# A helical minibinder against SdhE

A glutamate stands out at this site on the FAD assembly factor SdhE from Pseudomonadota, placing a negative charge beside a patch of methionine, valine and leucine side chains. The starting design was an 82-residue minibinder. Every structure and outcome here was computed, and none came from an experiment.

Target sequence: MTTPEPSPEAPSLEDRLRRLKFRAWHRGTREADYMIGCFFDVHHANWGEAEIAWYEKLLDEEDVDILAWALGTLSVPDEYAGPLMDAFRKLDYVEIPH

Starting binder: SKEEREKRKNDLIRLHFLLELIYEKNGLKDEDVRFYKSRFYKVMRSGDAKEFRSLVKEFRDFVEKNVPDPEKVLKVIDEALQ

Folding the sequences together gives this model.
Amino acid sequence: MTTPEPSPEAPSLEDRLRRLKFRAWHRGTREADYMIGCFFDVHHANWGEAEIAWYEKLLDEEDVDILAWALGTLSVPDEYAGPLMDAFRKLDYVEIPH
Amino acid sequence: SKEEREKRKNDLIRLHFLLELIYEKNGLKDEDVRFYKSRFYKVMRSGDAKEFRSLVKEFRDFVEKNVPDPEKVLKVIDEALQ
């Protein structure tokens, strides 16, 4: 039996980070890319499993909701509350190019 | 001060994203959105405190007149004036 293409049922941490970088920078609007992409770029070096899983789940949400949570126009769901959301809401990591 | 200039820059970034959210949800006129995005960027580069306060107050008035049920949005804007 054999062969080749086994399911990648447990992707490596490195593979998850690579996919997250792609997802973070391909939201479909410039503003969402810059908020979500910049946060990943600035913060991911300090992330372990829990932080990565948190961001993977957050990025399954609609960008309109993610932006509203970050800006405070919609209350943050309990499942996303915590230190990472607090950091996300600071917006001090955003660089908007000229 | 340097800290105040940095805070104003961060506030303008927040207001830039807030404008995009409002535009998406409420269908504001394209020319108004372009106007405020351009002004936010210009003031962000200048760092001028008078320009900042004038722009933020002008934007607040615009939101109050053009956005339905604007209270939560106005609260975010008012944080920039504190």

Binder helix 1 laid Phe17 and Leu21 on the hydrophobic patch, while the binder's His16, Glu20 and Lys37 surrounded that glutamate, target Glu31. Each trial changed the template, meaning the best design up to that point.

## Helix 1 and the hydrophobic patch

The first trial was L21M/Y41F. Binder Leu21 touched target Val64, Ala68, Leu71 and Thr73, and Tyr41, on helix 2, touched target His98. The pair was predicted to be neutral and was not kept. Phe41 retained its partner, while Met21 lost only Val64, suggesting that these similar side chains were adequate stand-ins.

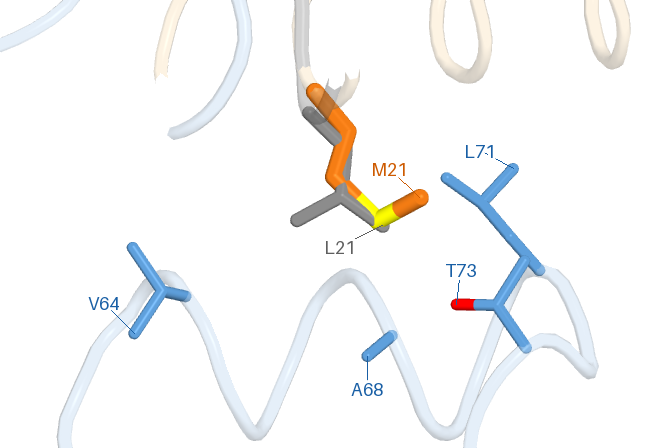
L21M, with the old side chain in gray, the new one in orange, and target Val64, Ala68, Leu71 and Thr73 in blue. Here and below, any dashes link polar atoms that lie close in one sampled model; the text goes by what most predictions agree on, which may be fewer bonds.

N10I replaced a helix 1 asparagine that only grazed target Leu91 and Asp92. The variant was predicted to bind far better and became the template. Ile10 settled against Asp92, and binder Ile13 and Tyr41 reached target Ile96. A nonpolar side chain probably seated the helix more snugly along this target loop.

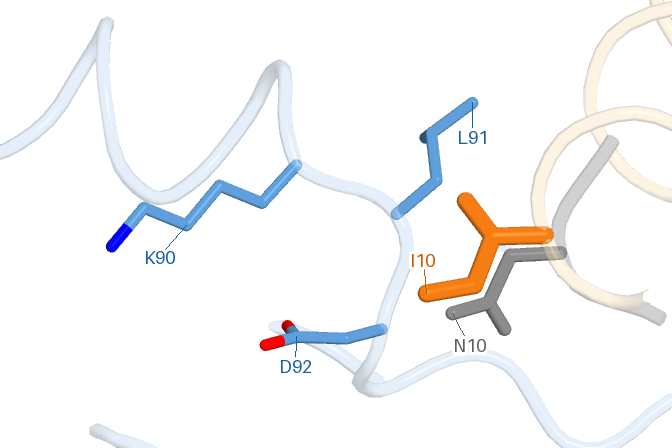
N10I beside target Lys90, Leu91 and Asp92.

Next came F17I/E24D. Binder Phe17 contacted target Glu31, Met35, Leu71, Val94 and Ile96, whereas Glu24, further along helix 1, hardly reached target Thr29 and Val64. This design came out far behind in the prediction. Ile17 kept Met35 and Leu71 but traded the rest for target Leu67 and Leu91, and Asp24 had no lasting partner. Losing the broad ring was the likelier cause, though neither change was tried alone.

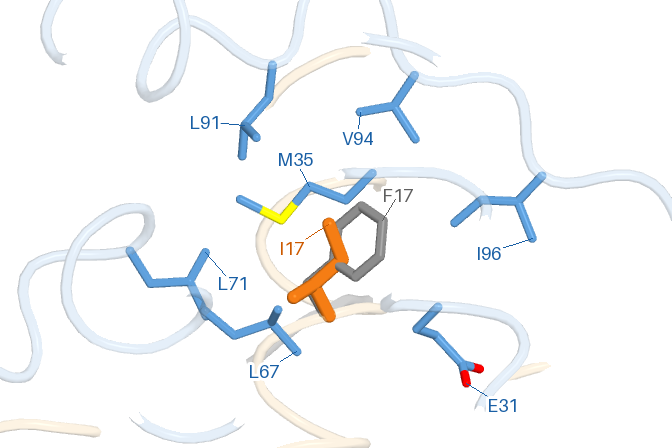
F17I among target Glu31, Met35, Leu67, Leu71, Leu91, Val94 and Ile96.

E20Q altered a helix 1 glutamate lying against target Glu31. The change was predicted to stabilize the complex and was carried forward. Gln20 still touched Glu31, so the benefit probably came from removing repulsion between the carboxylates while preserving side-chain shape.

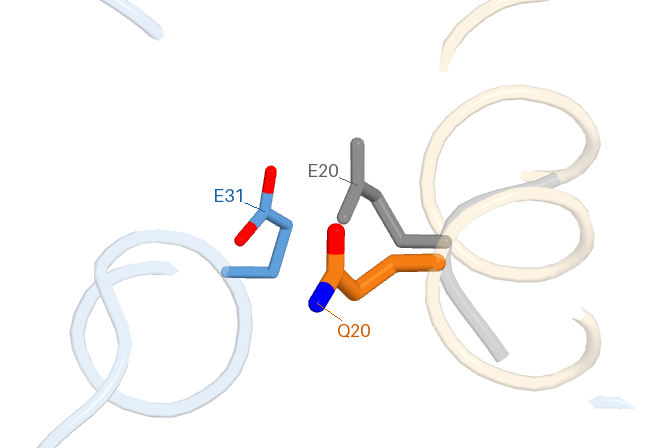
E20Q next to target Glu31.

Before L18I/L21F, binder Leu18 rested on target Leu71, and Leu21 covered target Val64, Leu67, Ala68 and Leu71. Predicted binding was much worse, and both leucines stayed. Ile18 preserved its contact, but Phe21 lost Leu67 and Leu71, perhaps because a rigid ring could not follow the surface of the target helix.

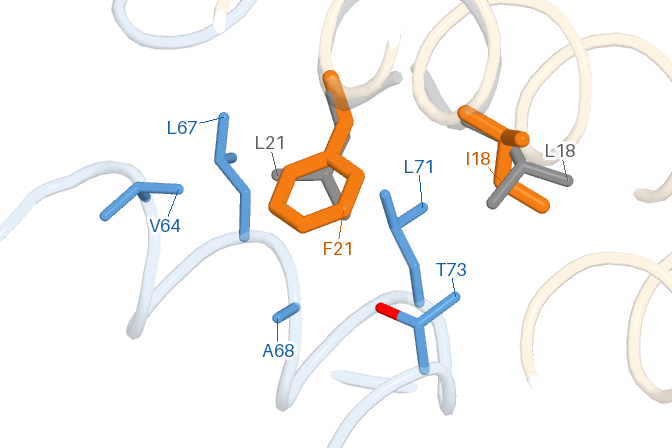
L18I/L21F against target Val64, Leu67, Ala68, Leu71 and Thr73.

F17Q/Y41T exchanged two binder aromatics: Phe17, then on target Glu31, Met35, Leu71 and Val94, and Tyr41, on target His98. The pair was predicted to be strongly deleterious. The binder could not be placed reliably, leaving no new contacts to interpret, although a polar amide would plausibly suit the hydrophobic patch poorly.

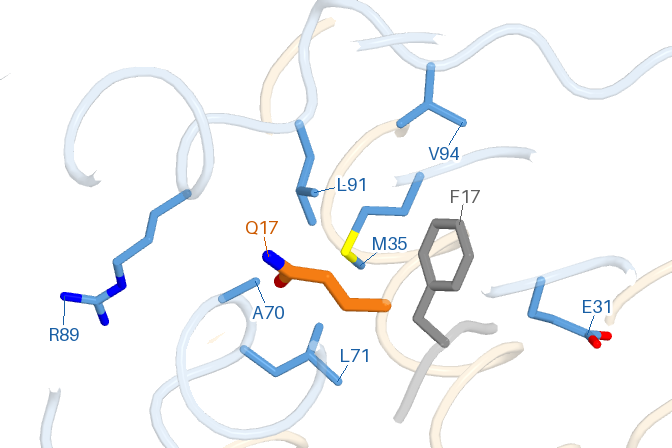
F17Q laid onto the earlier design's pose, near target Glu31, Met35, Leu71 and Val94.

## The ends and flanks of helix 1

K9R/E24M changed both ends of the binding stretch of helix 1. Lys9 had no consistent partner, and Glu24 skimmed target Thr29 and Val64. The variant came out ahead in the prediction, and both changes entered the template. Arg9 hydrogen-bonded to the backbone of target Val94, Met24 lay against target Asp63 and Val64, and binder Phe17 gained target Leu91. Either the new hydrogen bond or the swap of an acid for a nonpolar group near Asp63 could have helped.

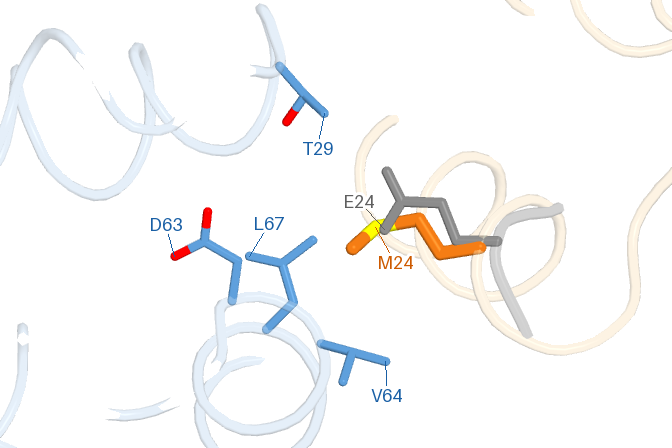
E24M with target Thr29, Asp63, Val64 and Leu67.

L18W/V73S involved binder Leu18, on target Leu71, and Val73 of binder helix 4, which brushed target Thr73. Together the changes were predicted to destabilize the complex severely, and they were dropped. No dependable binding arrangement emerged. Tryptophan may have been too bulky, or serine may have loosened the binder's own packing.

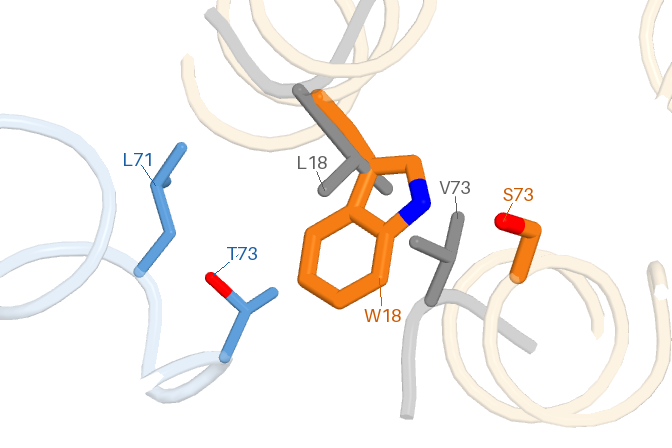
L18W/V73S near target Leu71 and Thr73.

In H16L/Y36L, the outgoing His16 had hydrogen-bonded to target Glu31 and touched target Ile96, while Tyr36 on helix 2 had no regular target contact. This design was predicted to bind better and took over as the template. Leu16 simply leaned on Glu31, but binder Arg9 gained a hydrogen bond to the backbone of target Asp92, Phe17 reached target Tyr34, and Gln20 met target Thr29. Leucine favors helices, and either change may have adjusted how the binder sat.

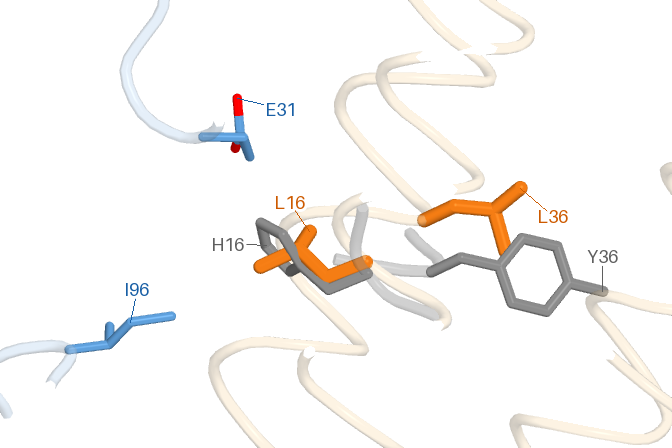
H16L/Y36L with target Glu31 and Ile96.

L16H/L21I restored histidine where Leu16 touched target Glu31, and replaced the leucine spanning target Val64, Leu67, Ala68, Leu71 and Thr73. It fell far behind the template in the prediction. His16 recovered its hydrogen bond, but Ile21 lost Val64 and Thr73, and binder Phe17 lost target Tyr34 and Leu91. Branching next to the backbone may have fitted position 21 badly, adding to any cost of the reversion.

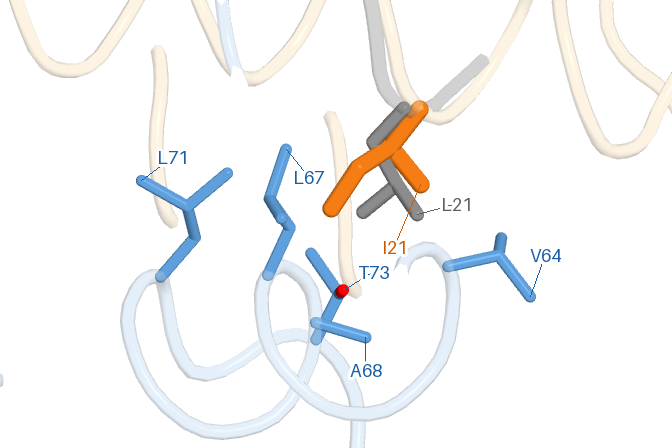
L21I facing target Val64, Leu67, Ala68, Leu71 and Thr73.

## Along target Val64 and Thr73

K72R changed a helix 4 lysine that rested on target Thr73. It was predicted to be neutral, so lysine remained. Arg72 kept the contact and added a hydrogen bond to the Thr73 backbone, which may have been worth little in competition with water.

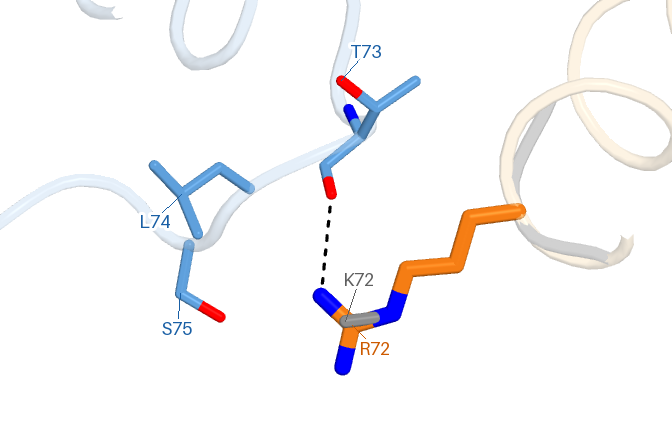
K72R beside target Thr73, Leu74 and Ser75.

M24L/V76I followed, with binder Met24 on target Asp63 and Val64, and Val76 of helix 4 just within reach of target Leu71 and Thr73. The prediction put it level with the template, which stood. Leu24 held only Val64, and Ile76 remained marginal, suggesting that contact with Asp63 was dispensable.

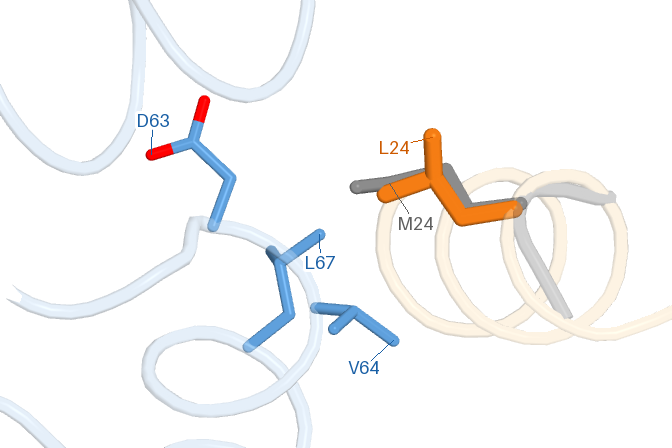
M24L with target Asp63, Val64 and Leu67.

L21Q put an amide where binder Leu21 met target Val64, Leu67, Ala68, Leu71 and Thr73. The variant was predicted to bind about as well and was not adopted. Gln21 lay against Leu67 and Ala68 and hydrogen-bonded to the Val64 backbone, which may have offset the lost nonpolar contact. Like leucine and methionine, glutamine is neither aromatic nor branched at the β-carbon.

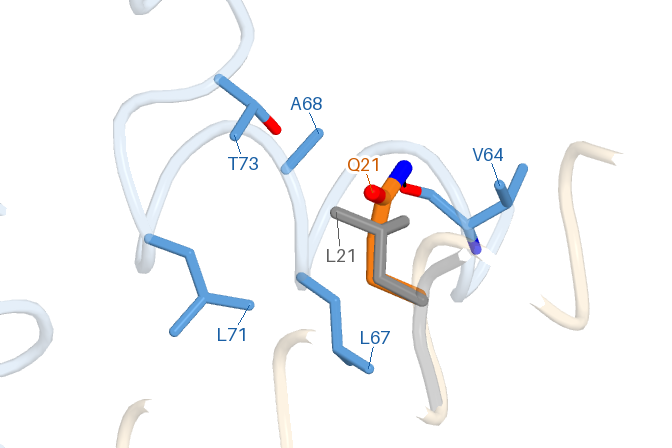
L21Q against target Val64, Leu67, Ala68, Leu71 and Thr73.

Y23D/K25Q altered helix 1 at Tyr23, which had no stable target partner, and Lys25, which touched target Val64. Predicted binding was essentially unchanged, and the template was retained. Gln25 also touched Val64, so this contact probably needed no positive charge.

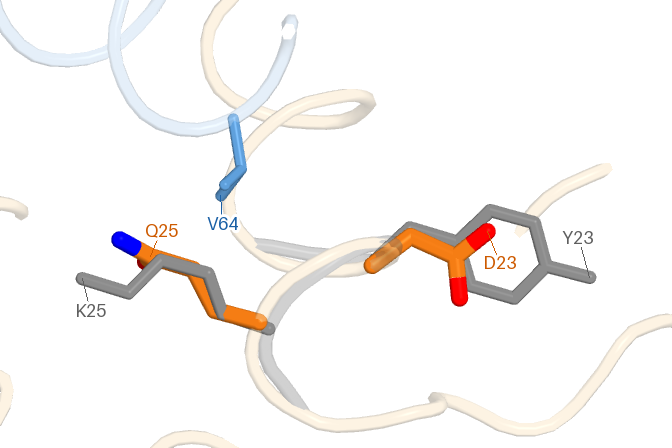
Y23D/K25Q with target Val64.

## Around target Glu31, Leu71 and Leu91

K37R replaced the helix 2 lysine that lay against target Glu31 and formed a salt bridge with it. The change came out even in the prediction and was not kept. Arg37 lost the packing but preserved the bridge, suggesting that either cation could serve.

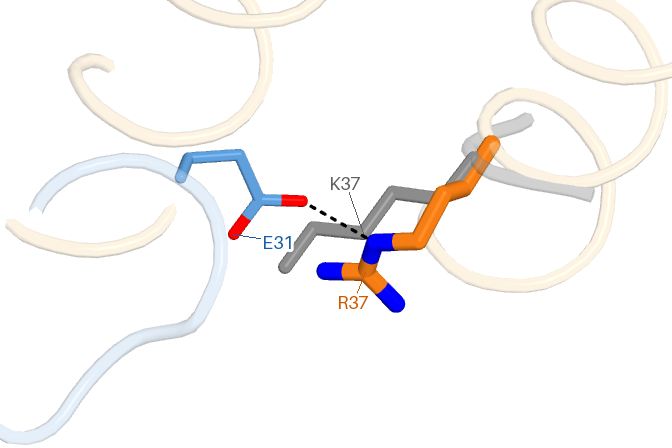
K37R next to target Glu31.

R14K shortened a helix 1 side chain resting on target Leu91. This too was predicted to be neutral, leaving arginine in place. Lys14 touched both Leu91 and target Leu71, presumably because its aliphatic stem could do the same job.

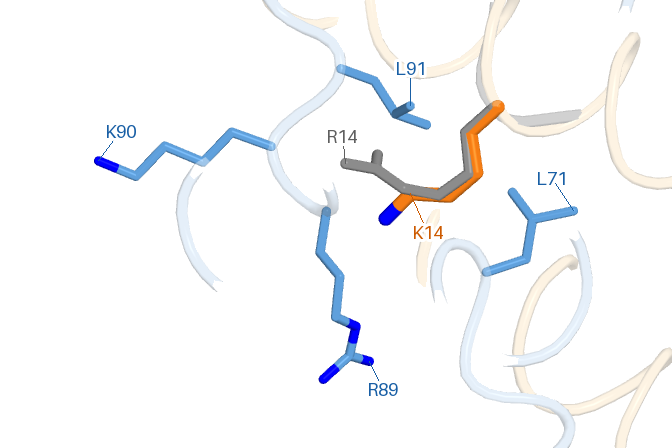
R14K among target Leu71, Arg89, Lys90 and Leu91.

R14Q/F17Q took binder Arg14 off target Leu91, and Phe17 off target Glu31, Tyr34, Met35, Leu71, Leu91 and Val94. The pair was predicted to destabilize the complex greatly and was discarded. The binder shifted, with Gln14 only glancing off target Ile96 and Gln17 confined to Glu31, whose backbone it hydrogen-bonded. Loss of the aromatic anchor probably contributed, although the two effects could not be separated.

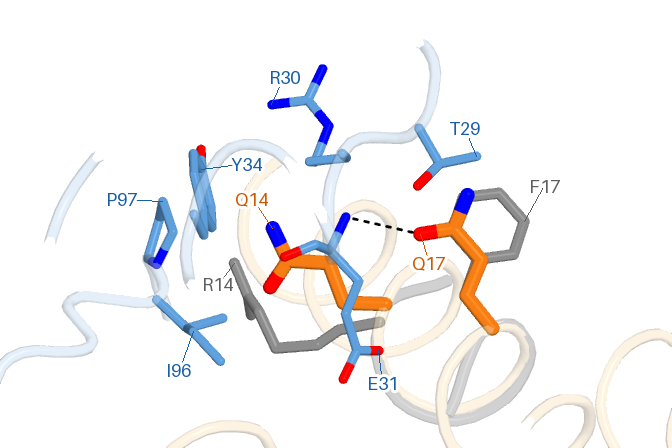
R14Q/F17Q with the old binder laid onto the new pose, near target Thr29, Glu31, Tyr34 and Ile96.

F17W/L21I enlarged the ring in that same Phe17 pocket and changed Leu21, which stretched from target Val64 to Thr73. The design was predicted to bind far worse than the template. Trp17 hydrogen-bonded to the target's Glu31 backbone and reached its Leu67, but lost Leu91 and Val94. Ile21 again missed Val64 and Thr73, so the penalty could have come from either the larger ring or the β-branch.

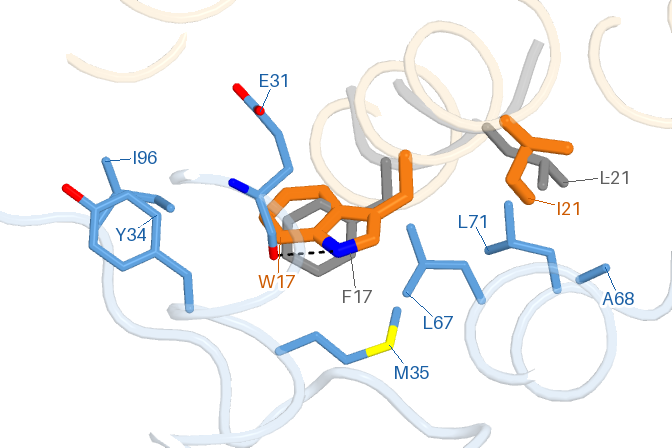
F17W/L21I among target Glu31, Tyr34, Met35, Leu67, Ala68 and Leu71.

L18R/L21V changed two binder leucines that shared target Leu71, with Leu21 also covering target Val64, Leu67, Ala68 and Thr73. The combination was predicted to be highly deleterious and was set aside. Arg18 scarcely met the target, Val21 held only Leu67 and Ala68, and binder Arg9 and Ile10 lost target Asp92. Stripping nonpolar cover from Leu71 was a plausible cause.

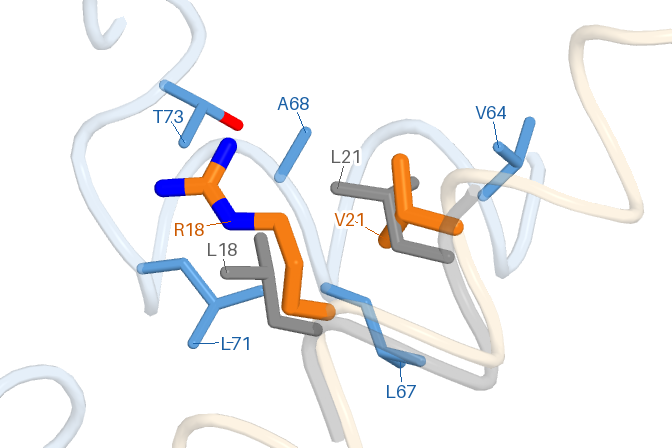
L18R/L21V facing target Val64, Leu67, Ala68, Leu71 and Thr73.

## The whole interface

The best design was the template established by H16L/Y36L, carrying K9R/N10I/H16L/E20Q/E24M/Y36L in all. It was predicted to bind far better than the start, with a confidently modelled interface.

Final binder: SKEEREKRRIDLIRLLFLLQLIYMKNGLKDEDVRFLKSRFYKVMRSGDAKEFRSLVKEFRDFVEKNVPDPEKVLKVIDEALQ

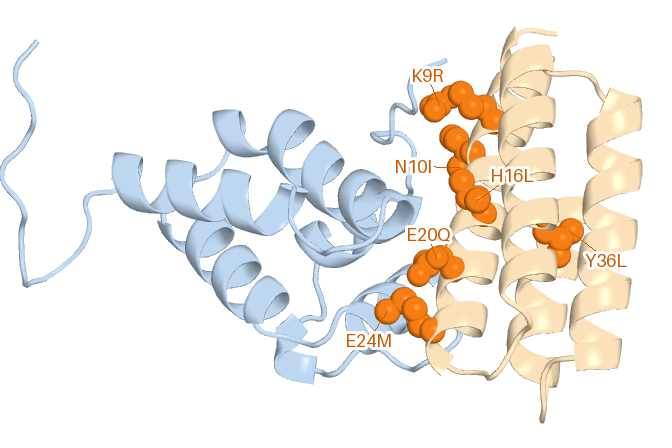
The final complex, with the target in pale blue, the binder in pale orange and side chains that differ from the start as orange spheres.

The predictions favored an interface built on binder helix 1, with Phe17 in the pocket around target Met35 and Leu71, and Leu18 and Leu21 alongside. Every design that replaced Phe17 or Leu18 fell far behind, though each carried a second change. Position 21 tolerated methionine or glutamine, whereas aromatic or β-branched residues there appeared only in pairs that fared much worse.

The clearest individual gains were isoleucine at binder position 10, against target Asp92, and uncharged glutamine at 20, where an acid beside target Glu31 was disfavored. Paired changes supported arginine at 9, reaching the target backbone, and nonpolar side chains at 16 and 24. Either lysine or arginine served at 14, and also at 37, opposite Glu31. Overall, the predictions favored preserving the central nonpolar fit, and new hydrogen bonds did not rescue the designs that replaced Phe17.